Engineer: The binder covers a stretch of helices and loops on a sugar transferase domain-containing protein from Alphaproteobacteria. It is a 65-residue minibinder.

The target sequence is: MTGGGPAVIKHMRLGPSGSVFPCLKFRTMVVDATDVLARHLENDPAAREEWQQNHKLKNDPRITPIGAVLRKTSLDELPQLFNVLWGHMSLVGPRPITSAEVPHYNKAMHLYYQTRPGITGLWQISGRNKVSYSQRVKLDEEYVTKWSFKRDIMILLKTAVCVIMMDGSC

The starting binder is: SHHLSREELLELKANTEDFLVAAFLIFPFSTFGDPGDPRTRRVIEYSESKFEESLRGIIEVLKRQ

Backbone model:
Amino acid sequence: MTGGGPAVIKHMRLGPSGSVFPCLKFRTMVVDATDVLARHLENDPAAREEWQQNHKLKNDPRITPIGAVLRKTSLDELPQLFNVLWGHMSLVGPRPITSAEVPHYNKAMHLYYQTRPGITGLWQISGRNKVSYSQRVKLDEEYVTKWSFKRDIMILLKTAVCVIMMDGSC
Amino acid sequence: SHHLSREELLELKANTEDFLVAAFLIFPFSTFGDPGDPRTRRVIEYSESKFEESLRGIIEVLKRQ
Repeated sequence: MTGGGPAVIKHMRLGPSGSVFPCLKFRTMVVDATDVLARHLENDPAAREEWQQNHKLKNDPRITPIGAVLRKTSLDELPQLFNVLWGHMSLVGPRPITSAEVPHYNKAMHLYYQTRPGITGLWQISGRNKVSYSQRVKLDEEYVTKWSFKRDIMILLKTAVCVIMMDGSC
Repeated sequence: SHHLSREELLELKANTEDFLVAAFLIFPFSTFGDPGDPRTRRVIEYSESKFEESLRGIIEVLKRQ
């Protein structure tokens, strides 16, 4: 995990009222990930074709052995507990987005800014990457407008089930 | 009355989450953290501060009811 590079990396995201915060994750890739990918694609025609088609690899040589476990268990996001204590994030909330994603949220941004983005959320338990971007925006709108403690508890429980089962369909 | 405004409920949510996260962090850092690393000490001290602050915030919201 920490083979000569930082243990924790920062991805900039939008928070309440338009502030920007460093969303924390454990580093799951080797420090020279760009070079490793380039060499892999150069040396493996099947991998090159897979990358050109999908922009991802089933057997990604950039991911460390510890990184693979962290990603599968979602433990790479544990440093975000500090984001919660620092007031950037909530345990449950809308999906943290980048500044480039603002046009896709459009009118929904006023709802996004009303709460802190979540480590998990309705977006996480509702098919995650299997729903369209516009459907994710609608899920965030629904969460903010219909928020309750009961829904937060249900989302946390369903997230825990998804993590335990290591199921990417969540 | 027993009704909390949306603002009060969001305040309670934030305090409850801070309380739980702070409690979750205090034990492993105090037990397994490197006591010679000043970052370990800062994490513990900050988490204890947030634990107390969030608990007080929960109590204050509930007292107003």

What is that surface like?

Analyst: The target presents a hydrophobic patch around Leu81, Phe82 and Leu85, a loop carrying Ser90 and Leu91, and the aromatic Trp147 and Phe149 near Asp152. The binder's first helix runs across all three, while its second meets the hydrophobic patch. Every structure and binding effect here comes from computation rather than experiment.

Engineer: The first candidate is E8D, at a first-helix glutamate with no stable target contact. Would it be predicted to bind less well than the starting design?

Analyst: No, far better, and it becomes the running best. Asp8 makes no lasting contact either, so the contacts don't explain the gain.

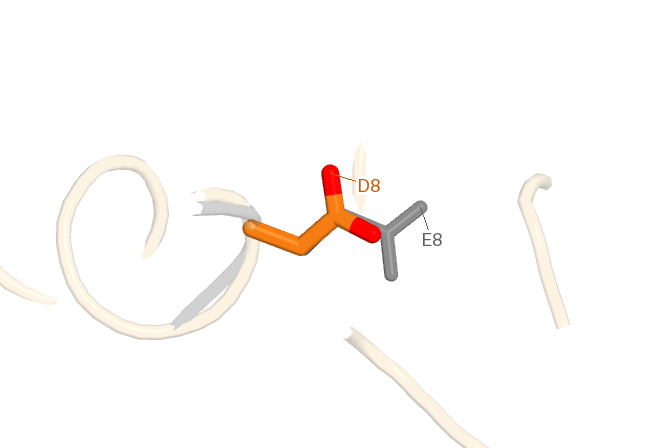
E8D is shown with the old side chain gray and the new one orange; target residues, blue in close-ups, are too distant to appear here. Each close-up shows one of several predicted models, with close polar atoms joined by dashes; the text counts only contacts that most of the models share.

Engineer: Next come E17L and F29I together. Binder Glu17 lies against target Ser90 and Leu91, hydrogen-bonding to the serine and the leucine's backbone, close to the like-charged Asp152. Binder Phe29 rests on target Phe82. Is the target expected to be held more firmly?

Analyst: No, far less firmly. The candidate cannot be placed reliably on the target. Losing the glutamate's hydrogen bonds may outweigh relieving the repulsion, but neither mutation can be blamed alone.

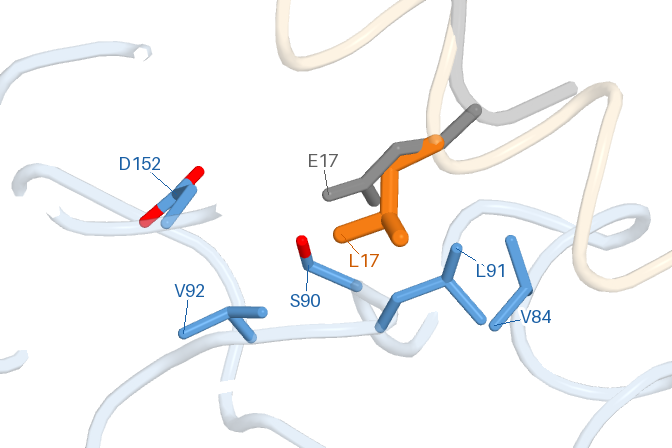
E17L is laid onto the earlier pose, beside target Ser90, Leu91 and Asp152.

Engineer: Binder Ala22 only grazes target Leu85. Classify A22S as affinity-enhancing, affinity-reducing or neutral.

Analyst: Neutral in the prediction, so it isn't kept. Serine also just brushes Leu85, suggesting that either small side chain suits this marginal position.

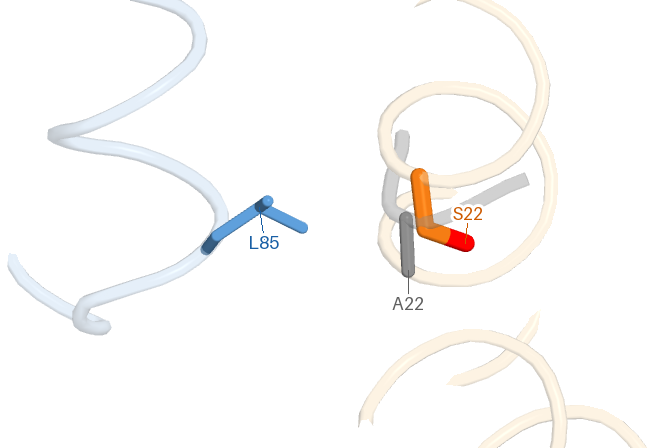
A22S is shown beside target Leu85.

Engineer: L10S replaces a binder leucine that sits against target Trp147. Would this candidate bind less well than the running best?

Analyst: Yes, predicted binding is far weaker. Serine hardly reaches Trp147, and binder Arg6 loses its hydrogen bond to the backbone of target Val144. A small polar group probably cannot cover the broad tryptophan ring as leucine does.

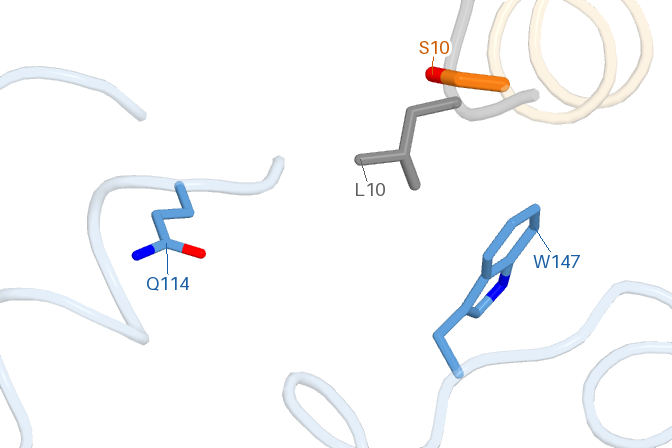
L10S is shown with target Gln114 and Trp147.

Engineer: On the binder's second helix, Val43 touches target Phe82. I'm curious whether V43Q leaves the target bound more firmly.

Analyst: No, less firmly, as modelled. Glutamine still meets Phe82, while target Leu85 gains contact with binder Leu25 and loses it with binder Asp18. A polar amide may be costly beside this hydrophobic patch.

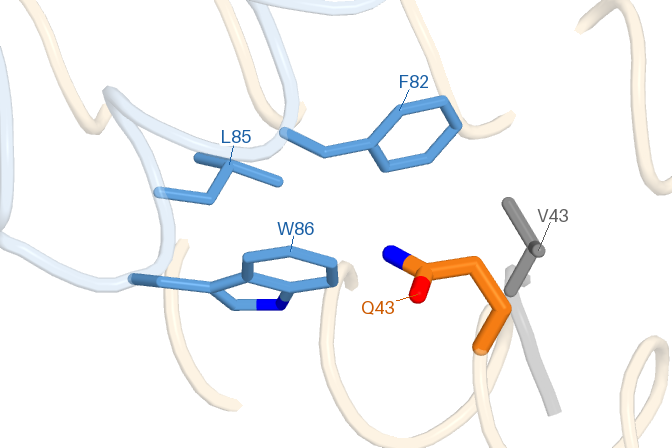
V43Q is shown with target Phe82, Leu85 and Trp86.

Engineer: Binder Leu9 leans on target Trp147, and binder Ala14 scarcely reaches target Arg116. Does L9Q with A14F enhance affinity, reduce it or leave it unchanged?

Analyst: It enhances predicted affinity, and both mutations join E8D in the running best. Gln9 keeps the Trp147 contact, while Phe14 settles against target Ser90 and Arg116. The ring plausibly fills space that alanine leaves empty, and aromatic rings pair well with arginine, though the two mutations' contributions aren't separated.

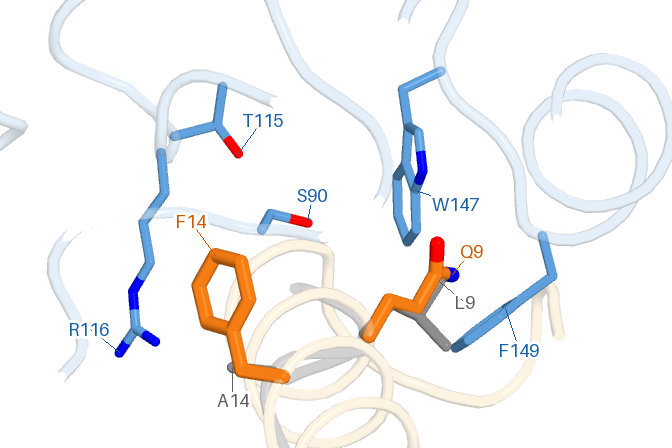
L9Q and A14F are shown with target Ser90, Arg116, Trp147 and Phe149.

Engineer: Q9Y with E17T changes the binder's glutamine on target Trp147 and its glutamate bonded to target Ser90 and Leu91. Would that bind less well?

Analyst: Yes, less well by computation. Tyr9 contacts target Trp147, Ser148 and Phe149 and hydrogen-bonds to Asp152, but Thr17 retains only packing against Leu91. Binder Leu10 and Lys13 both leave Trp147, and Lys13 loses its bond to Ser90. The tyrosine's additions apparently don't repay those losses, although either mutation could be responsible.

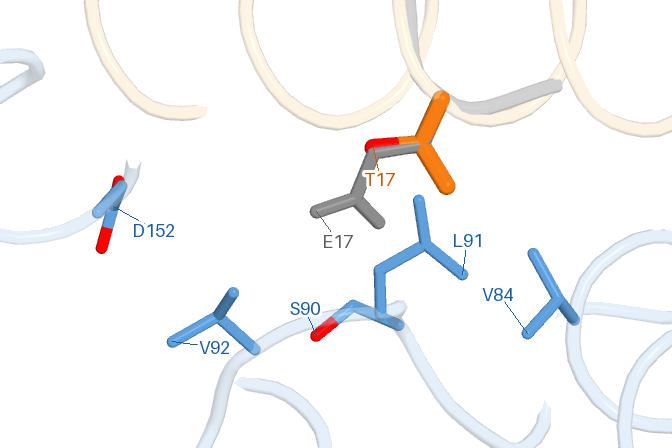
E17T is shown with target Ser90, Leu91 and Asp152.

Engineer: L10K puts lysine in place of the binder leucine on target Trp147. Does that give a firmer hold than the running best?

Analyst: No, the predicted hold is weaker. Lysine trades the Trp147 contact for a hydrogen bond to the backbone of target Gln114, and binder Phe14 comes off target Ser90. That bond seems a poor substitute for covering the tryptophan.

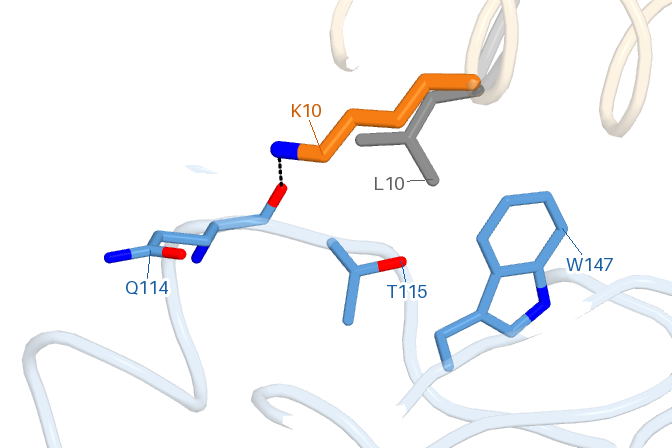
L10K is shown with target Gln114, Thr115 and Trp147.

Engineer: How would you classify L10Y, which replaces that same leucine with tyrosine?

Analyst: Neutral for computed affinity, so leucine stays. Tyrosine lies against target Trp147 and also Thr115. Taken with serine and lysine, this suggests the position needs a sizeable nonpolar surface against the tryptophan, whether aliphatic or aromatic.

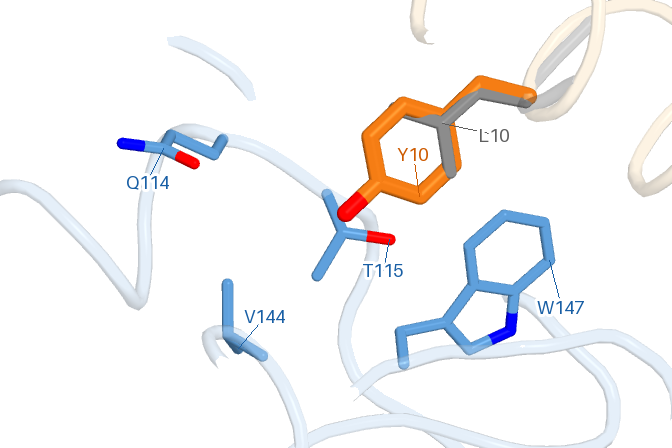
L10Y is shown with target Gln114, Thr115, Val144 and Trp147.

Engineer: Binder Phe14 contacts target Ser90 and Arg116, and binder Asp18 contacts target Leu85. Would F14D with D18F bind less well?

Analyst: Yes, it is expected to. Asp14 forms a salt bridge with Arg116, and binder Phe18 and Val21 meet target Val84. However, binder Leu12 leaves target Phe149, and binder Tyr46 loses its hydrogen bond to the Leu85 backbone. Charged groups must shed water to pair, so the bridge may be worth less than the ring's packing, but D18F could equally be the cause.

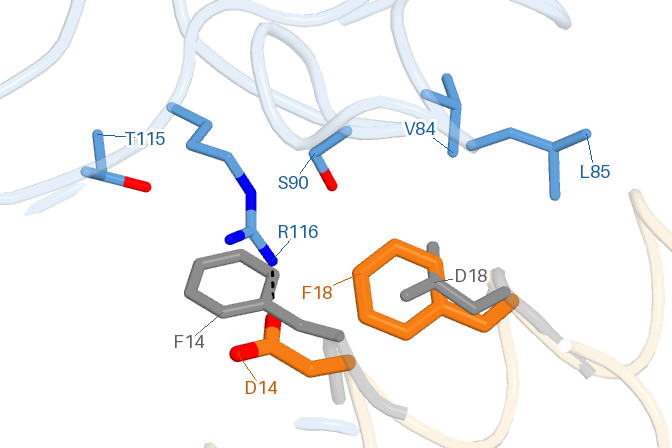
F14D and D18F are shown with target Val84, Leu85, Ser90 and Arg116.

Engineer: Pro28, in the binder's first helix, has no persistent contact with the target. I wonder whether P28L makes binding firmer.

Analyst: Yes, it is predicted to be firmer, and P28L enters the running best. Leucine has no steady partner on the target either, so the contacts offer no explanation. Proline lacks the backbone hydrogen that helices use for bonding, and replacing it might steady the local fold.

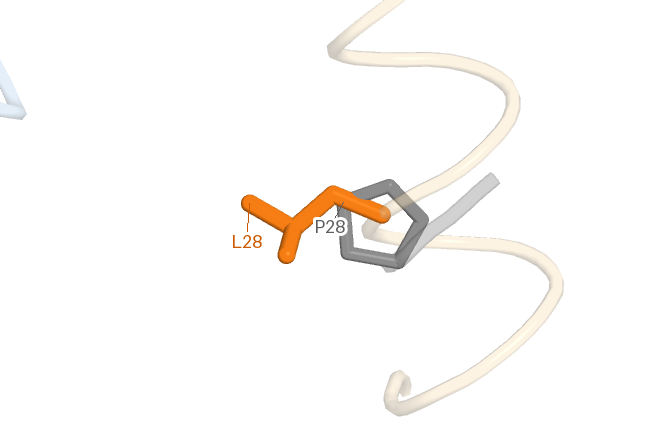
P28L is shown with no target residue near enough to draw.

Engineer: Binder Arg6 hydrogen-bonds to target Gln114 and the backbone of Val144. Is R6W enhancing, reducing or neutral?

Analyst: Strongly affinity-reducing, in the model. The binder shifts, Trp6 lands on target Pro65, and binder Leu10 loses target Trp147. Arginine's long reach and hydrogen bonds probably help hold this end of the helix in place.

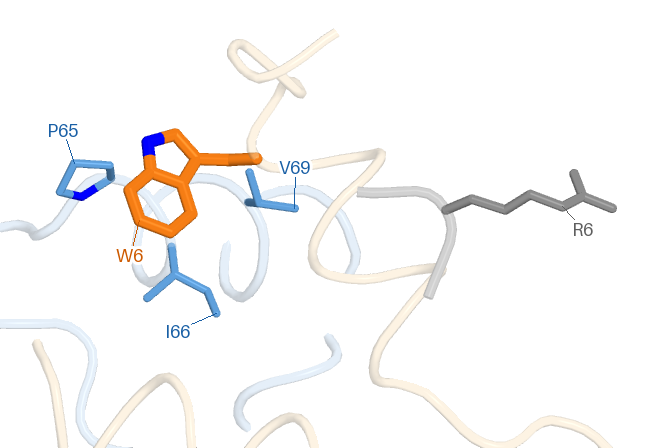
R6W is shown with the old binder laid onto the new pose, near target Pro65, Ile66 and Val69.

Engineer: Binder Val21 nestles among target Leu81, Leu85 and Leu91. Would V21I bind less well than the running best?

Analyst: No, it is predicted to bind about as well, and valine stays. Isoleucine keeps those contacts and adds target Val84. The site seems to accommodate the extra carbon without rewarding it.

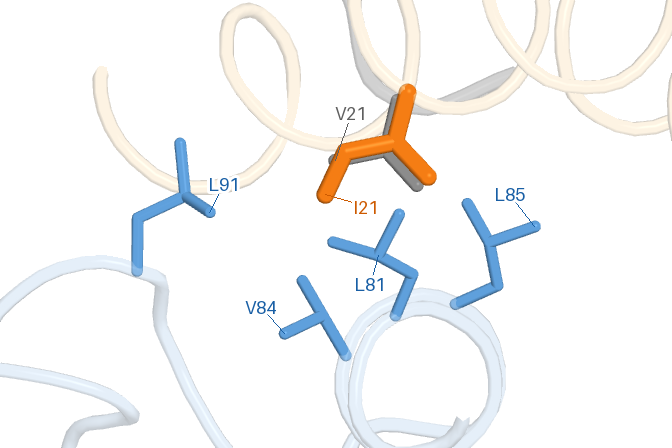
V21I is shown with target Leu81, Val84, Leu85 and Leu91.

Engineer: Binder Lys13 forms a salt bridge with target Asp152, hydrogen-bonds to Ser90, Tyr143 and the Val92 backbone, and lies along Trp147 and Phe149. Does K13F hold the target more firmly?

Analyst: No, far less firmly, by prediction. Phenylalanine touches Trp147, Phe149 and Asp152 but makes none of the polar bonds. Binder Phe14 also loses Ser90, while binder Glu17 moves away from Asp152 and meets target Val84. Lysine likely fits because its carbon chain suits the rings while its charged tip satisfies the polar groups beside them.

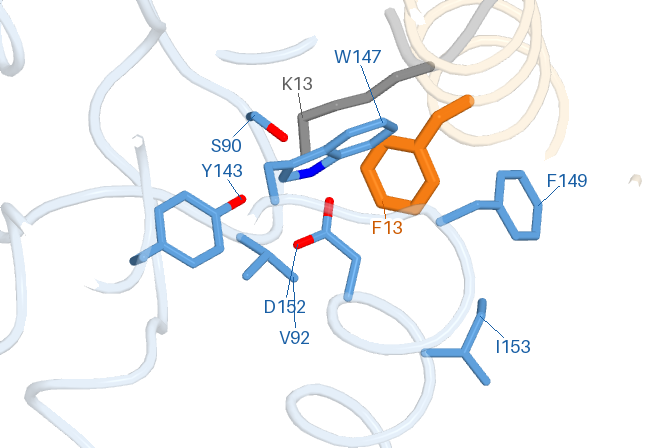
K13F is shown with target Ser90, Val92, Tyr143, Trp147, Phe149 and Asp152.

Engineer: Classify V21L, back at the binder valine among target Leu81, Leu85 and Leu91.

Analyst: It greatly reduces computed affinity. Leucine gains target Val84 but loses Leu91. Elsewhere, binder Leu10, Asp18 and Phe24 come away from target Trp147, Leu85 and Leu81, respectively. Valine and isoleucine branch next to the backbone, whereas leucine branches farther out, so its shape may pry the helix from the surface.

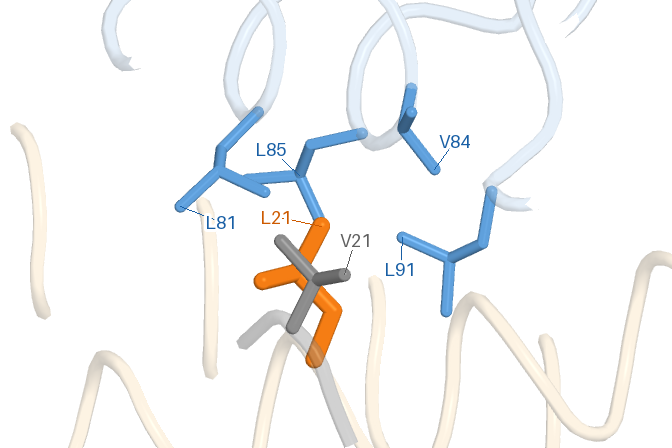
V21L is shown with target Leu81, Val84, Leu85 and Leu91.

Engineer: V43Y replaces the binder's second-helix valine on target Phe82. Would that weaken binding?

Analyst: No, modelled binding is about the same, and the running best stands. Tyr43 makes no sustained target contact, while binder Tyr46 gains a hydrogen bond to target Trp86. The Phe82 contact here thus looks replaceable, and glutamine's penalty may come from holding a polar group against that ring.

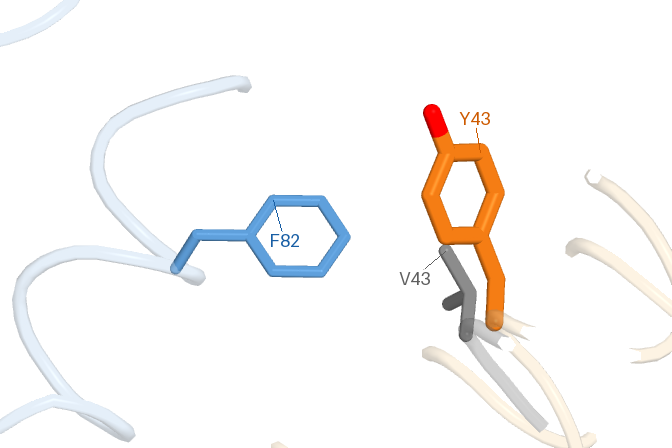
V43Y is shown with target Phe82.

Engineer: Which design comes out best overall?

Analyst: The one carrying E8D, L9Q, A14F and P28L. It is predicted to bind far better than the start, and its interface is modelled with confidence.

Its sequence is: SHHLSREDQLELKFNTEDFLVAAFLIFLFSTFGDPGDPRTRRVIEYSESKFEESLRGIIEVLKRQ

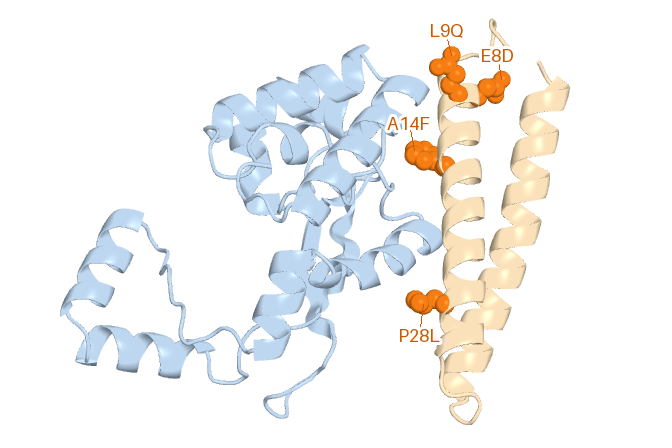
The final complex is shown with the target pale blue, the binder pale orange and the side chains changed by E8D, L9Q, A14F and P28L as orange spheres.

Engineer: What does this target want from a binder?

Analyst: The predictions favor a helix that combines polar anchors with well-fitted hydrophobic side chains. The anchors are binder Lys13, reaching target Asp152 and its polar neighbours, and binder Arg6, bonding to target Gln114 and Val144. Binder Glu17 at the target's Serine90–Leu91 loop probably belongs with them, though it changes only alongside other mutations.

For packing, they favor leucine or tyrosine at binder position 10 against target Trp147, and valine or isoleucine at position 21 among the target's leucines. Binder Gln9 and Phe14 are favored as a pair, and Asp8 and Leu28 help without steady target contact. Position 22 accepts alanine or serine, and position 43 valine or tyrosine.

They disfavor swapping the binder's Arg6 or Lys13 for an aromatic ring, serine or lysine at position 10, leucine at 21 and glutamine at 43. A new contact tends not to improve predicted binding when established ones are lost along with it.